# Side-chain changes in a minibinder against Faecalicoccus acylphosphatase

The target is an acylphosphatase from Faecalicoccus, a member of a family of small enzymes that hydrolyze acyl phosphates.

Target sequence: MNFFKKLQKQFNSPQRKKLPSFSDGSILRYRIRFEGIVQGVGFRYEVYQIATQLKLTGWVRNEMDGSVLCEVQGTKEKIEYLINHLYQVPRFQIDSVSEKEIPLKNESSFHMAN

Starting binder, 78 residues: DLPVPEDMTALMFYDLADRFLEAGLMSPEEYVMFLRHFDATGDKAFAREFFRELARQSGRRARRRMRRILAAVLRRHQ

Here is the predicted structure of the unmutated complex.
């Protein structure tokens, strides 16, 4: 069995972060741009991991100007939790966050877009 | 063979993984596999072996691109 197949076996039961309880609420969609030291530091993966655990839908990608752009759909409380979580990761330096509410879309999951 | 230095920092490994993904040298599945383990453990010995093994399973042209990207990461974080 090769190295990568052994790793896949180790992660058959993915680890779960403990999440707080969330209230029900209206589903919203935001386009969010993060500026700062947000590329080359695992930022997209962190967004992907937390958004997936929260059952948010949307996508995240690196932009050529050094920013990270995402669209995220779910309840406002979950989206705020995601953003607050990203501020708490020491290797990220978020200098600016701009948000715009946009129309809902039909998506089944959250993806990293390249 | 990819000459991953023994003294690479965690930030260098995050940068390397991102660049390999964007260059197509690492599949999205391999990227998630690496990040999930490295985020949980901070295990630099695991990280070094992961990238060395990725290179071992790659062709000659891909390994050359990997070496160029590694050199760029090392210069950026100097």
């Amino acid at each position: 069995m090769n190295f990568f197949k052994k790793l896949q076996k180790q992660f058959n039961s993915p680890q779960r972060k403990k999440l707080p309880s969330f209230s029900d609420g209206s589903i919203l969609r935001y386009r969010i741009r993060f500026e700062g030291i947000v590329q080359g530091v695992g930022f997209r993966y962190e967004v992907y991991q937390i958004a997936t655990q929260l059952k948010l839908t949307g996508w995240v990608r690196n932009e050529m100007d050094g920013s990270v752009l995402c669209e995220v759909q779910g309840t406002k409380e979950k989206i705020e939790y995601l953003i607050n979580h990203l501020y708490q990761v020491p290797r990220f330096q978020i200098d600016s966050v701009s948000e715009k509410e946009i129309p809902l879309k039909n998506e089944s999951s959250f993806h990293m877009a390249n | 063979d990819l000459p991953v230095p023994e003294d690479m920092t965690a930030l260098m490994f995050y940068d390397l993984a991102d660049r390999f993904l964007e260059a197509g040298l690492m599949s999205p599945e391999e990227y998630v596999m690496f990040l999930r383990h490295f985020d949980a453990t901070g295990d630099k010995a695991f990280a070094r072996e992961f990238f060395r093994e990725l290179a071992r399973q790659s062709g000659r042209r891909a390994r050359r691109r990997m070496r160029r990207i590694l050199a760029a990461v090392l210069r950026r974080h100097q």

The site has two parts. One centers on the target's Q39–G42 loop and the following helix, which carries R44 and Y45, with N62, R91, M112 and N114 around them. The other is the target's N-terminal helix, which presents F3, F4 and L7. Binder helix 1 lies along the loop, helix 3 meets the N-terminal helix, and helix 2 reaches both parts.

All structures and effects on binding described here come from computation, not experiment. Each round mutates the best design so far, called the parent, and is compared with it. Residues belong to the binder unless marked as the target's.

## Round 1: D39T

D39T is predicted to stabilize the complex greatly. On helix 2, D39 forms a salt bridge with target R91 but also sits near the negative charge of target E46. Threonine gives up the bridge and rests against target Y45. Relief of the repulsion, together with the new packing, probably outweighs the lost ion pair. This variant becomes the parent.

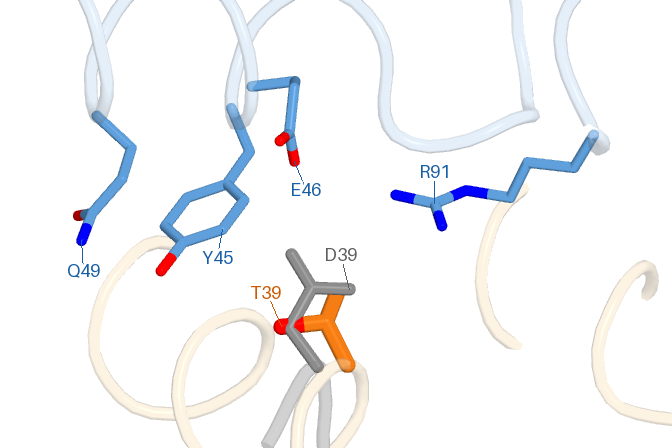
D39T beside target Y45, E46, Q49 and R91, with the old side chain gray, the new one orange and target residues blue. Throughout, dashed lines are the polar contacts of just the one model drawn; the text goes by what most predictions agree on, which may be fewer bonds.

## Round 2: M33H

M33H leaves predicted binding essentially unchanged. The helix 2 methionine lies against target F4, L7 and Q8, whereas histidine keeps only Q8 and hydrogen-bonds to it. The polar contact may offset the lost nonpolar packing. The parent keeps M33.

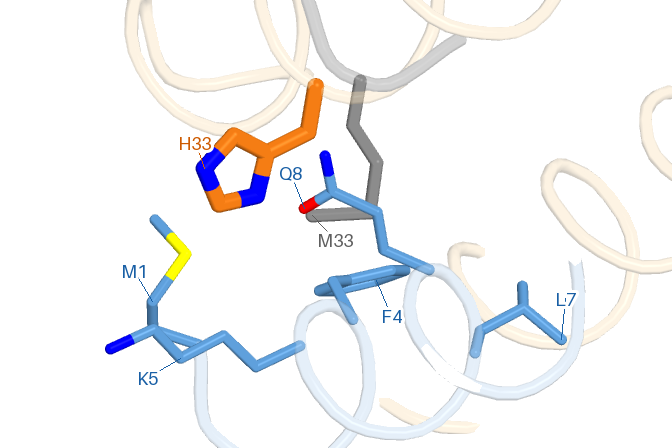
M33H with target F4, L7 and Q8.

## Round 3: L35F+F50I

Predicted binding is weaker with L35F+F50I. On helix 2, F35 retains target Y45 and adds target G42, but T39 loses its contact with that tyrosine. On helix 3, I50 meets target F3, F4 and L7 as phenylalanine does. The larger ring at 35 may disturb its neighbors' packing, though the two mutations cannot be judged separately. Neither is kept.

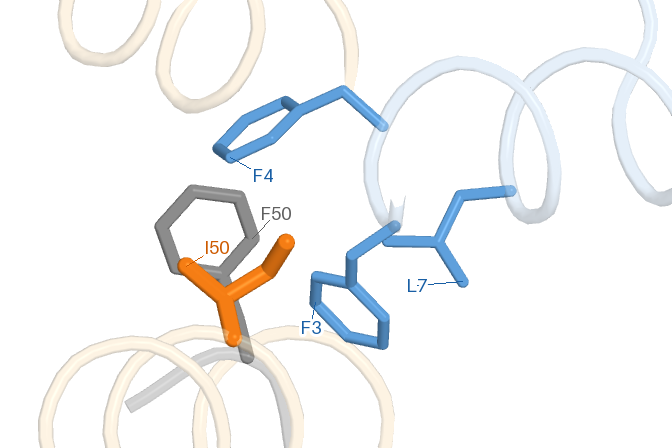
F50I with target F3, F4 and L7.

## Round 4: Y31L+E53S

Y31L+E53S is predicted to destabilize the complex severely. In the parent, Y31 on helix 2 spans target Y45 and M112, while E53 on helix 3 leans on target F3 and F4. Both replacements are shorter and could lose that reach, but the variant cannot be placed reliably on the target, so its contacts are unknown.

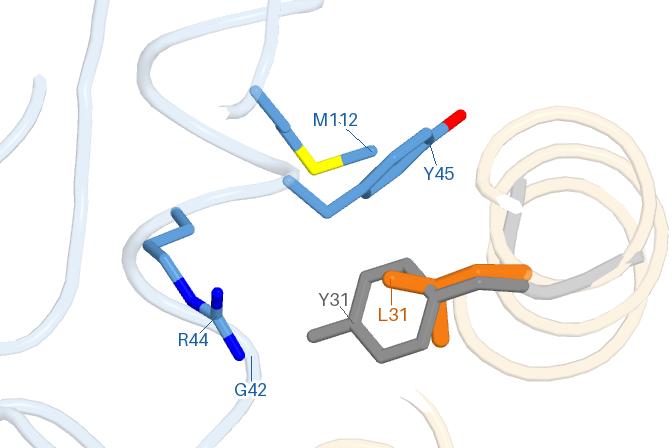
Y31L with target G42, R44, Y45 and M112.

## Round 5: D18N

With D18N, the binder is predicted to bind far more weakly. D18, on helix 1, hydrogen-bonds to the backbone of target G40 and pairs with the charge of target R44. Asparagine stays against target G40 but hydrogen-bonds to target R44 and N62 instead, and Y31 loses target Y45. Since size hardly changes, the carboxylate itself appears to matter.

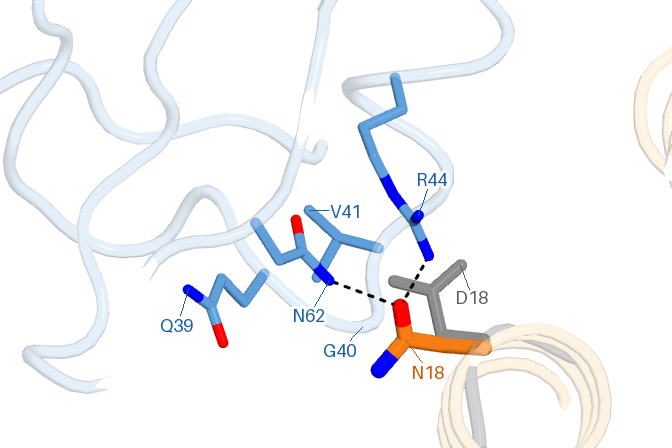
D18N with target G40, V41, R44 and N62.

## Round 6: L35F+E49F+L54F

L35F+E49F+L54F is predicted to weaken binding. F35 again contacts target G42 and Y45. On helix 3, F49 only grazes target L7 where glutamate rests on target F3, and F54 loses leucine's contact with target F4. The added rings thus give helix 3 less packing, although L35F may share responsibility for the outcome.

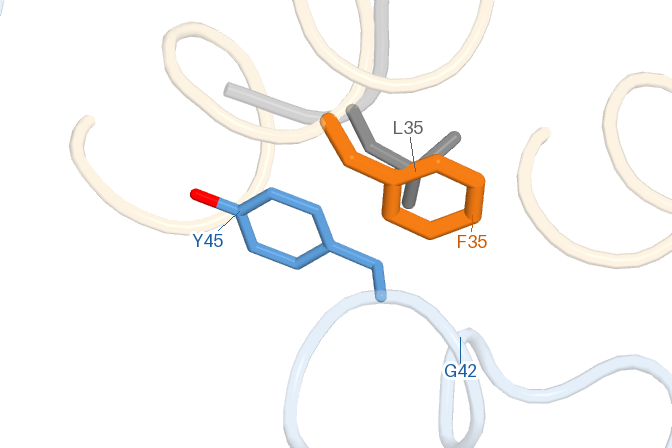
L35F with target G42 and Y45.

## Round 7: E22W

E22W makes predicted binding much weaker. E22, on helix 1, forms a salt bridge with target R44. Tryptophan cannot replace that charge and merely brushes target N114, while Y31 again loses target Y45. The large ring seems to offer little in return for the ion pair.

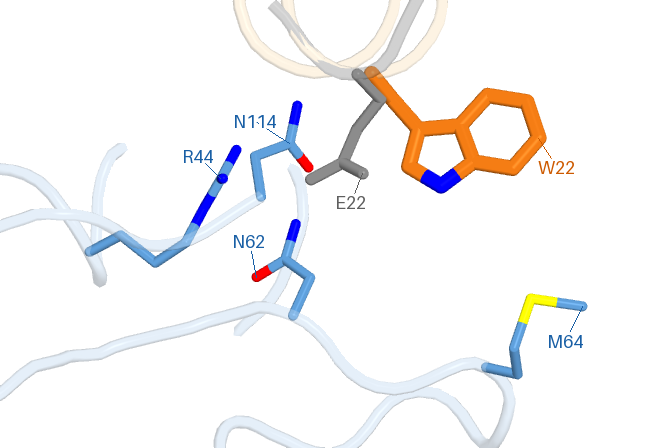
E22W with target R44, N62, M64 and N114.

## Round 8: D18Q+M33H

A large predicted destabilization follows from D18Q+M33H. No dependable arrangement of the complex emerges, so the new contacts cannot be read. Because M33H alone is about neutral, suspicion falls on D18Q, which removes the charge facing target R44 and lengthens a side chain fitted against target G40.

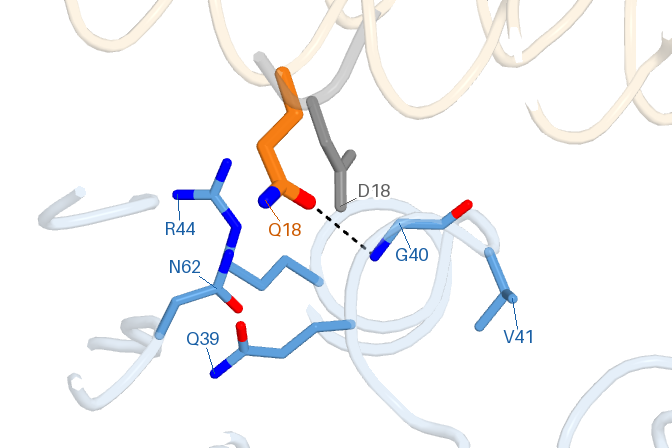
D18Q with target G40, V41, R44 and N62.

## Round 9: E22M+L35R

E22M+L35R is predicted to weaken binding sharply, and the binder's position becomes uncertain. Methionine cannot form the salt bridge from position 22 to target R44, and arginine puts a charge where L35 lies against target Y45. Either change could account for the loss.

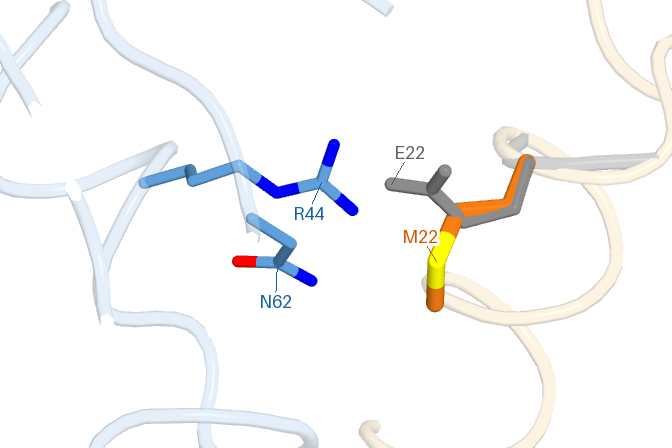
E22M, overlaid on the parent's pose, with target R44 and N62.

## Round 10: L21F+H37R+E53L

The L21F+H37R+E53L variant is predicted to bind more tightly. On helix 1, L21 only skims target R44 and N114, whereas F21 settles against target R44 and M112 and makes a backbone hydrogen bond to target N114. R37 on helix 2 retains histidine's contact with target F11, and L53 keeps target F3 but loses target F4.

D18 also exchanges its salt bridge for hydrogen bonds to the backbone of target V41 and G42. Fuller packing at 21 is a plausible contributor, but no variant isolates it. All three mutations pass into the parent.

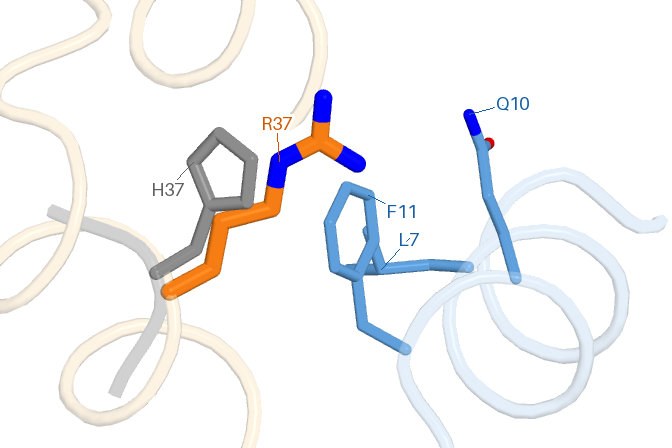
H37R with target L7, Q10 and F11.

## Round 11: F50W

F50W has no clear effect on predicted binding. In the current parent F50 contacts target F3, while tryptophan contacts target F4 and L7 instead. One hydrophobic patch appears to be worth about as much as the other, and F50 stays.

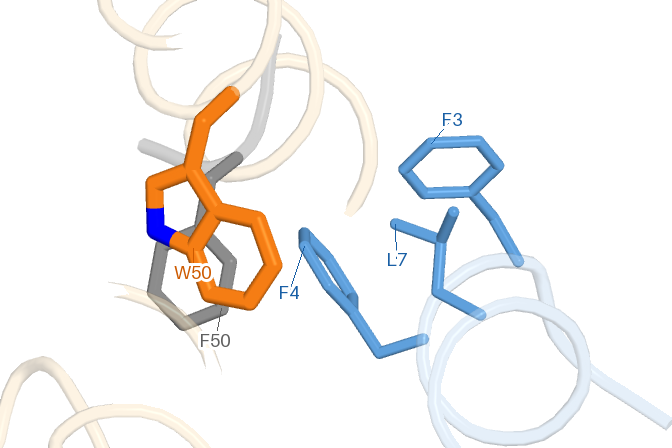
F50W with target F3, F4 and L7.

## Round 12: D15M+Y31W+L35F

Predicted binding is far weaker with D15M+Y31W+L35F. W31 and F35 keep the old partners and add target R44 and G42, respectively. On helix 1, however, M15 loses the backbone-to-backbone hydrogen bond with target G40. D18 gives up its bonds to target V41 and G42 and returns to target R44. Extra aromatic contact apparently cannot make up for a looser hold on the loop, whichever mutation causes it.

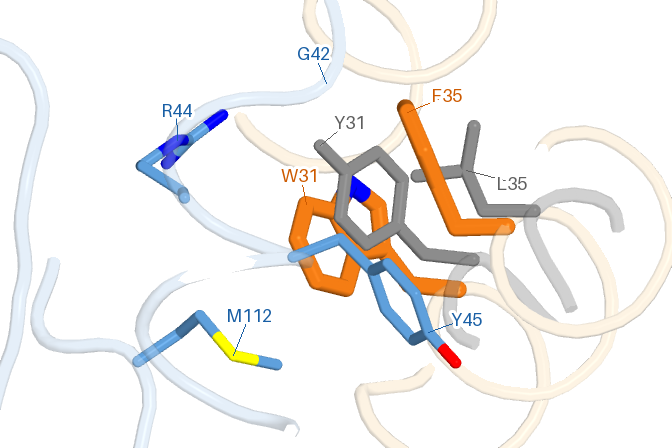
Y31W+L35F with target G42, R44, Y45 and M112.

## Round 13: Y14N+F21W+V32L

Y14N+F21W+V32L is predicted to destabilize the complex greatly. In the parent, Y14 on helix 1 lies against target V41 and R91 and hydrogen-bonds to the latter. F21 covers target R44 and M112, and V32 on helix 2 meets target Y45 and Y48. Removing one ring while enlarging two other side chains may spoil the fit, but there is no trustworthy bound structure to show how.

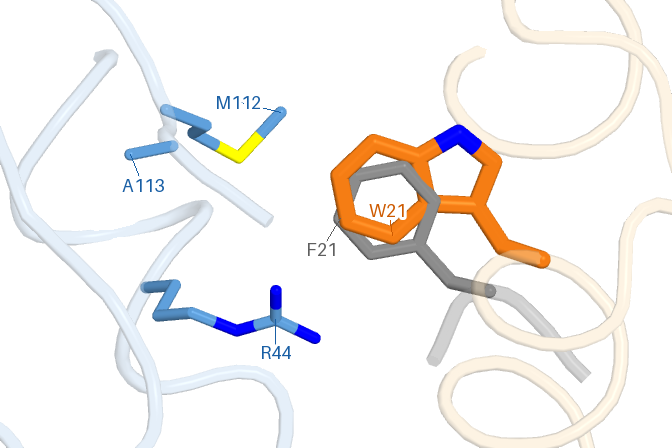
F21W with target R44, M112 and A113.

## Round 14: D18L+L35S+L54F

The D18L+L35S+L54F variant is predicted to bind much more weakly, with no well-defined placement. Leucine cannot make D18's side-chain hydrogen bonds to the target loop, and serine offers target Y45 little nonpolar surface. L54 has no consistent target contact in this parent, so the first two mutations are the likelier causes.

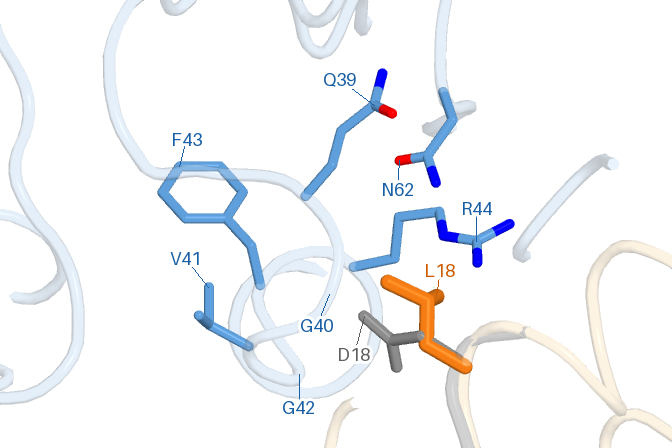
D18L, overlaid on the parent's pose, with target G40, V41, G42 and R44.

## Round 15: R37F

R37F is predicted to weaken binding. Arginine lies against target F11, while phenylalanine makes only glancing contact with target L7 and Q10. R36 picks up target F11, but D18 loses its bond to target G42 and Y31 loses target Y45. Histidine and arginine both reach target F11, so the trouble may be how this particular ring sits.

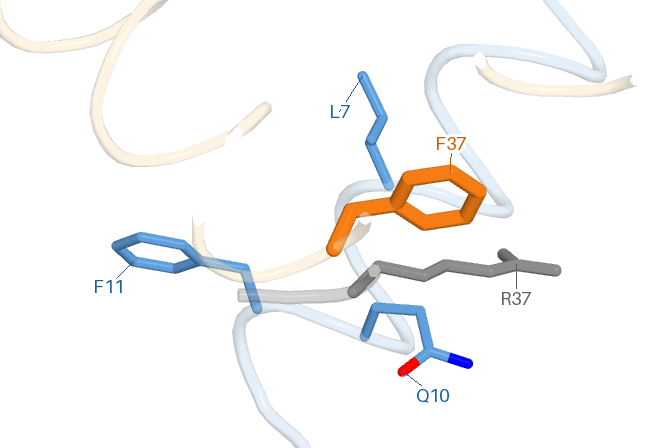
R37F with target L7, Q10 and F11.

## Round 16: Y31L

Y31L on its own makes predicted binding far weaker. Leucine retains target M112 but misses target Y45. D18 also shifts from the backbone of target V41 and G42 toward target R44 and N62. The tyrosine therefore seems to help seat the binder on the loop, and its loss could be enough to explain round 4.

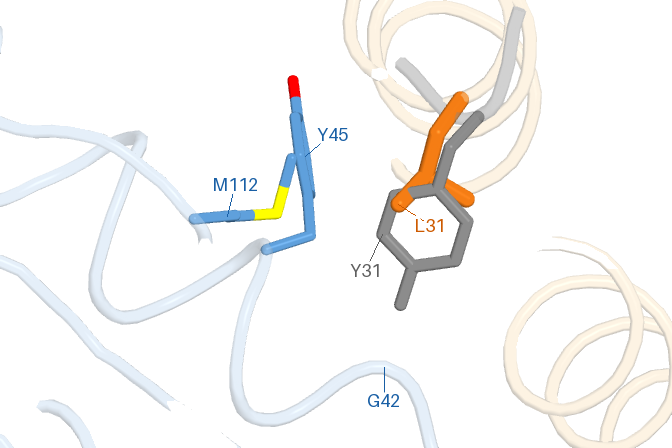
Y31L with target G42, Y45 and M112.

## Round 17: E22D+R56K

E22D+R56K is predicted to strengthen binding. D22 preserves the salt bridge with target R44, and neither arginine nor lysine at 56, on helix 3, has a lasting target contact. The contacts do not explain the gain. A shorter acid might form the bridge with less loss of flexibility, but neither mutation is tested alone. Both join the parent.

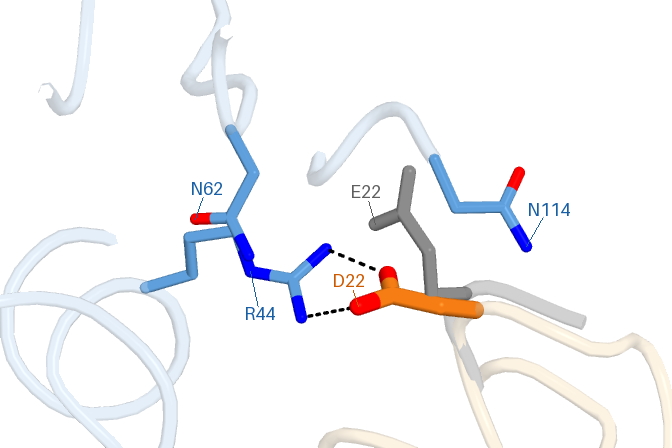
E22D with target R44, N62 and N114.

## Round 18: L35P+E49V

L35P+E49V is predicted to destabilize the complex strongly. P35 still touches target Y45, but the binder shifts, T39 loses that tyrosine, and V49 lacks glutamate's contact with target F3. Proline has no backbone NH and may distort helix 2, although E49V could also contribute. Neither is kept.

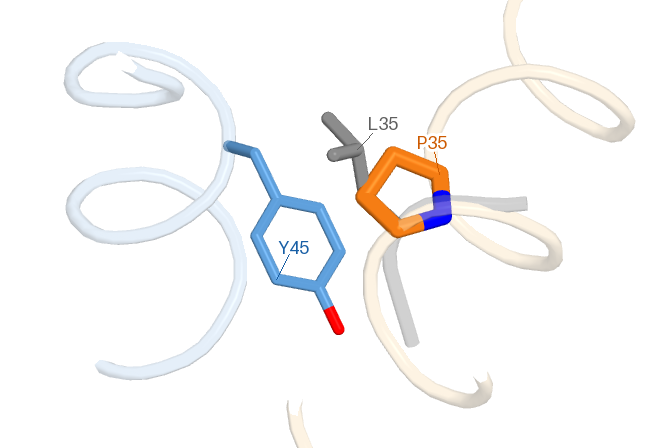
L35P with target Y45.

## The resulting design: L21F+E22D+H37R+D39T+E53L+R56K

The best design is the round 17 variant, which also carries the mutations from rounds 1 and 10. Its predicted binding is far stronger than that of the start, and its interface is modelled with confidence.

Final sequence: DLPVPEDMTALMFYDLADRFFDAGLMSPEEYVMFLRRFTATGDKAFAREFFRLLAKQSGRRARRRMRRILAAVLRRHQ

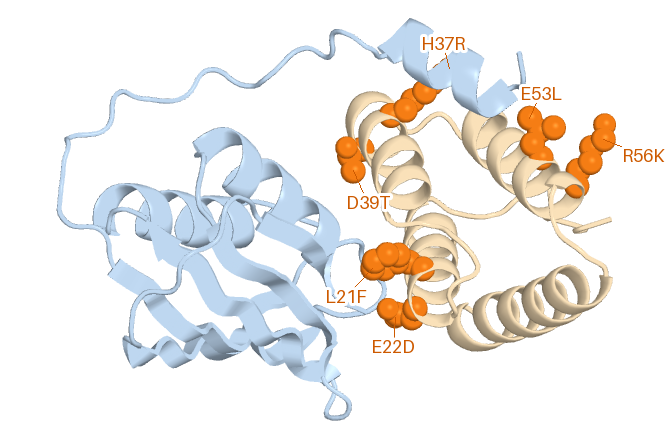
The final complex, with the target pale blue, the binder pale orange and side chains that differ from the start as orange spheres.

## What this target wants from a binder

The predictions favor a close polar fit to the target's G40–G42 loop. Aspartate at 18 accepts hydrogen bonds from that backbone, supported by the backbone of residue 15, and every variant that replaces D18 fares far worse. An acid at 22 suits target R44, with aspartate in the best design. A salt bridge from D18 to that arginine appears dispensable.

Around this center, the predictions favor well-fitted packing: tyrosine at 31 across target Y45 and M112, and leucine at 35 and a small neutral threonine at 39 against target Y45. Aromatic Y14 beside target V41 and R91, aromatic F21 beside target R44 and M112, and V32 against target Y48 complete the patch, though they are varied only in combination. Toward the target's N-terminus there is more latitude, with histidine tolerated at 33 and tryptophan at 50, but arginine is favored over phenylalanine at 37.

The predictions argue against an acid at 39 near target E46, loss of the carboxylate at 18 or 22, and leucine at 31. Every replacement of L35 accompanies weaker predicted binding, although always alongside other mutations. Added bulk is best avoided wherever it loosens the hydrogen bonds to the target loop or the packing around target Y45.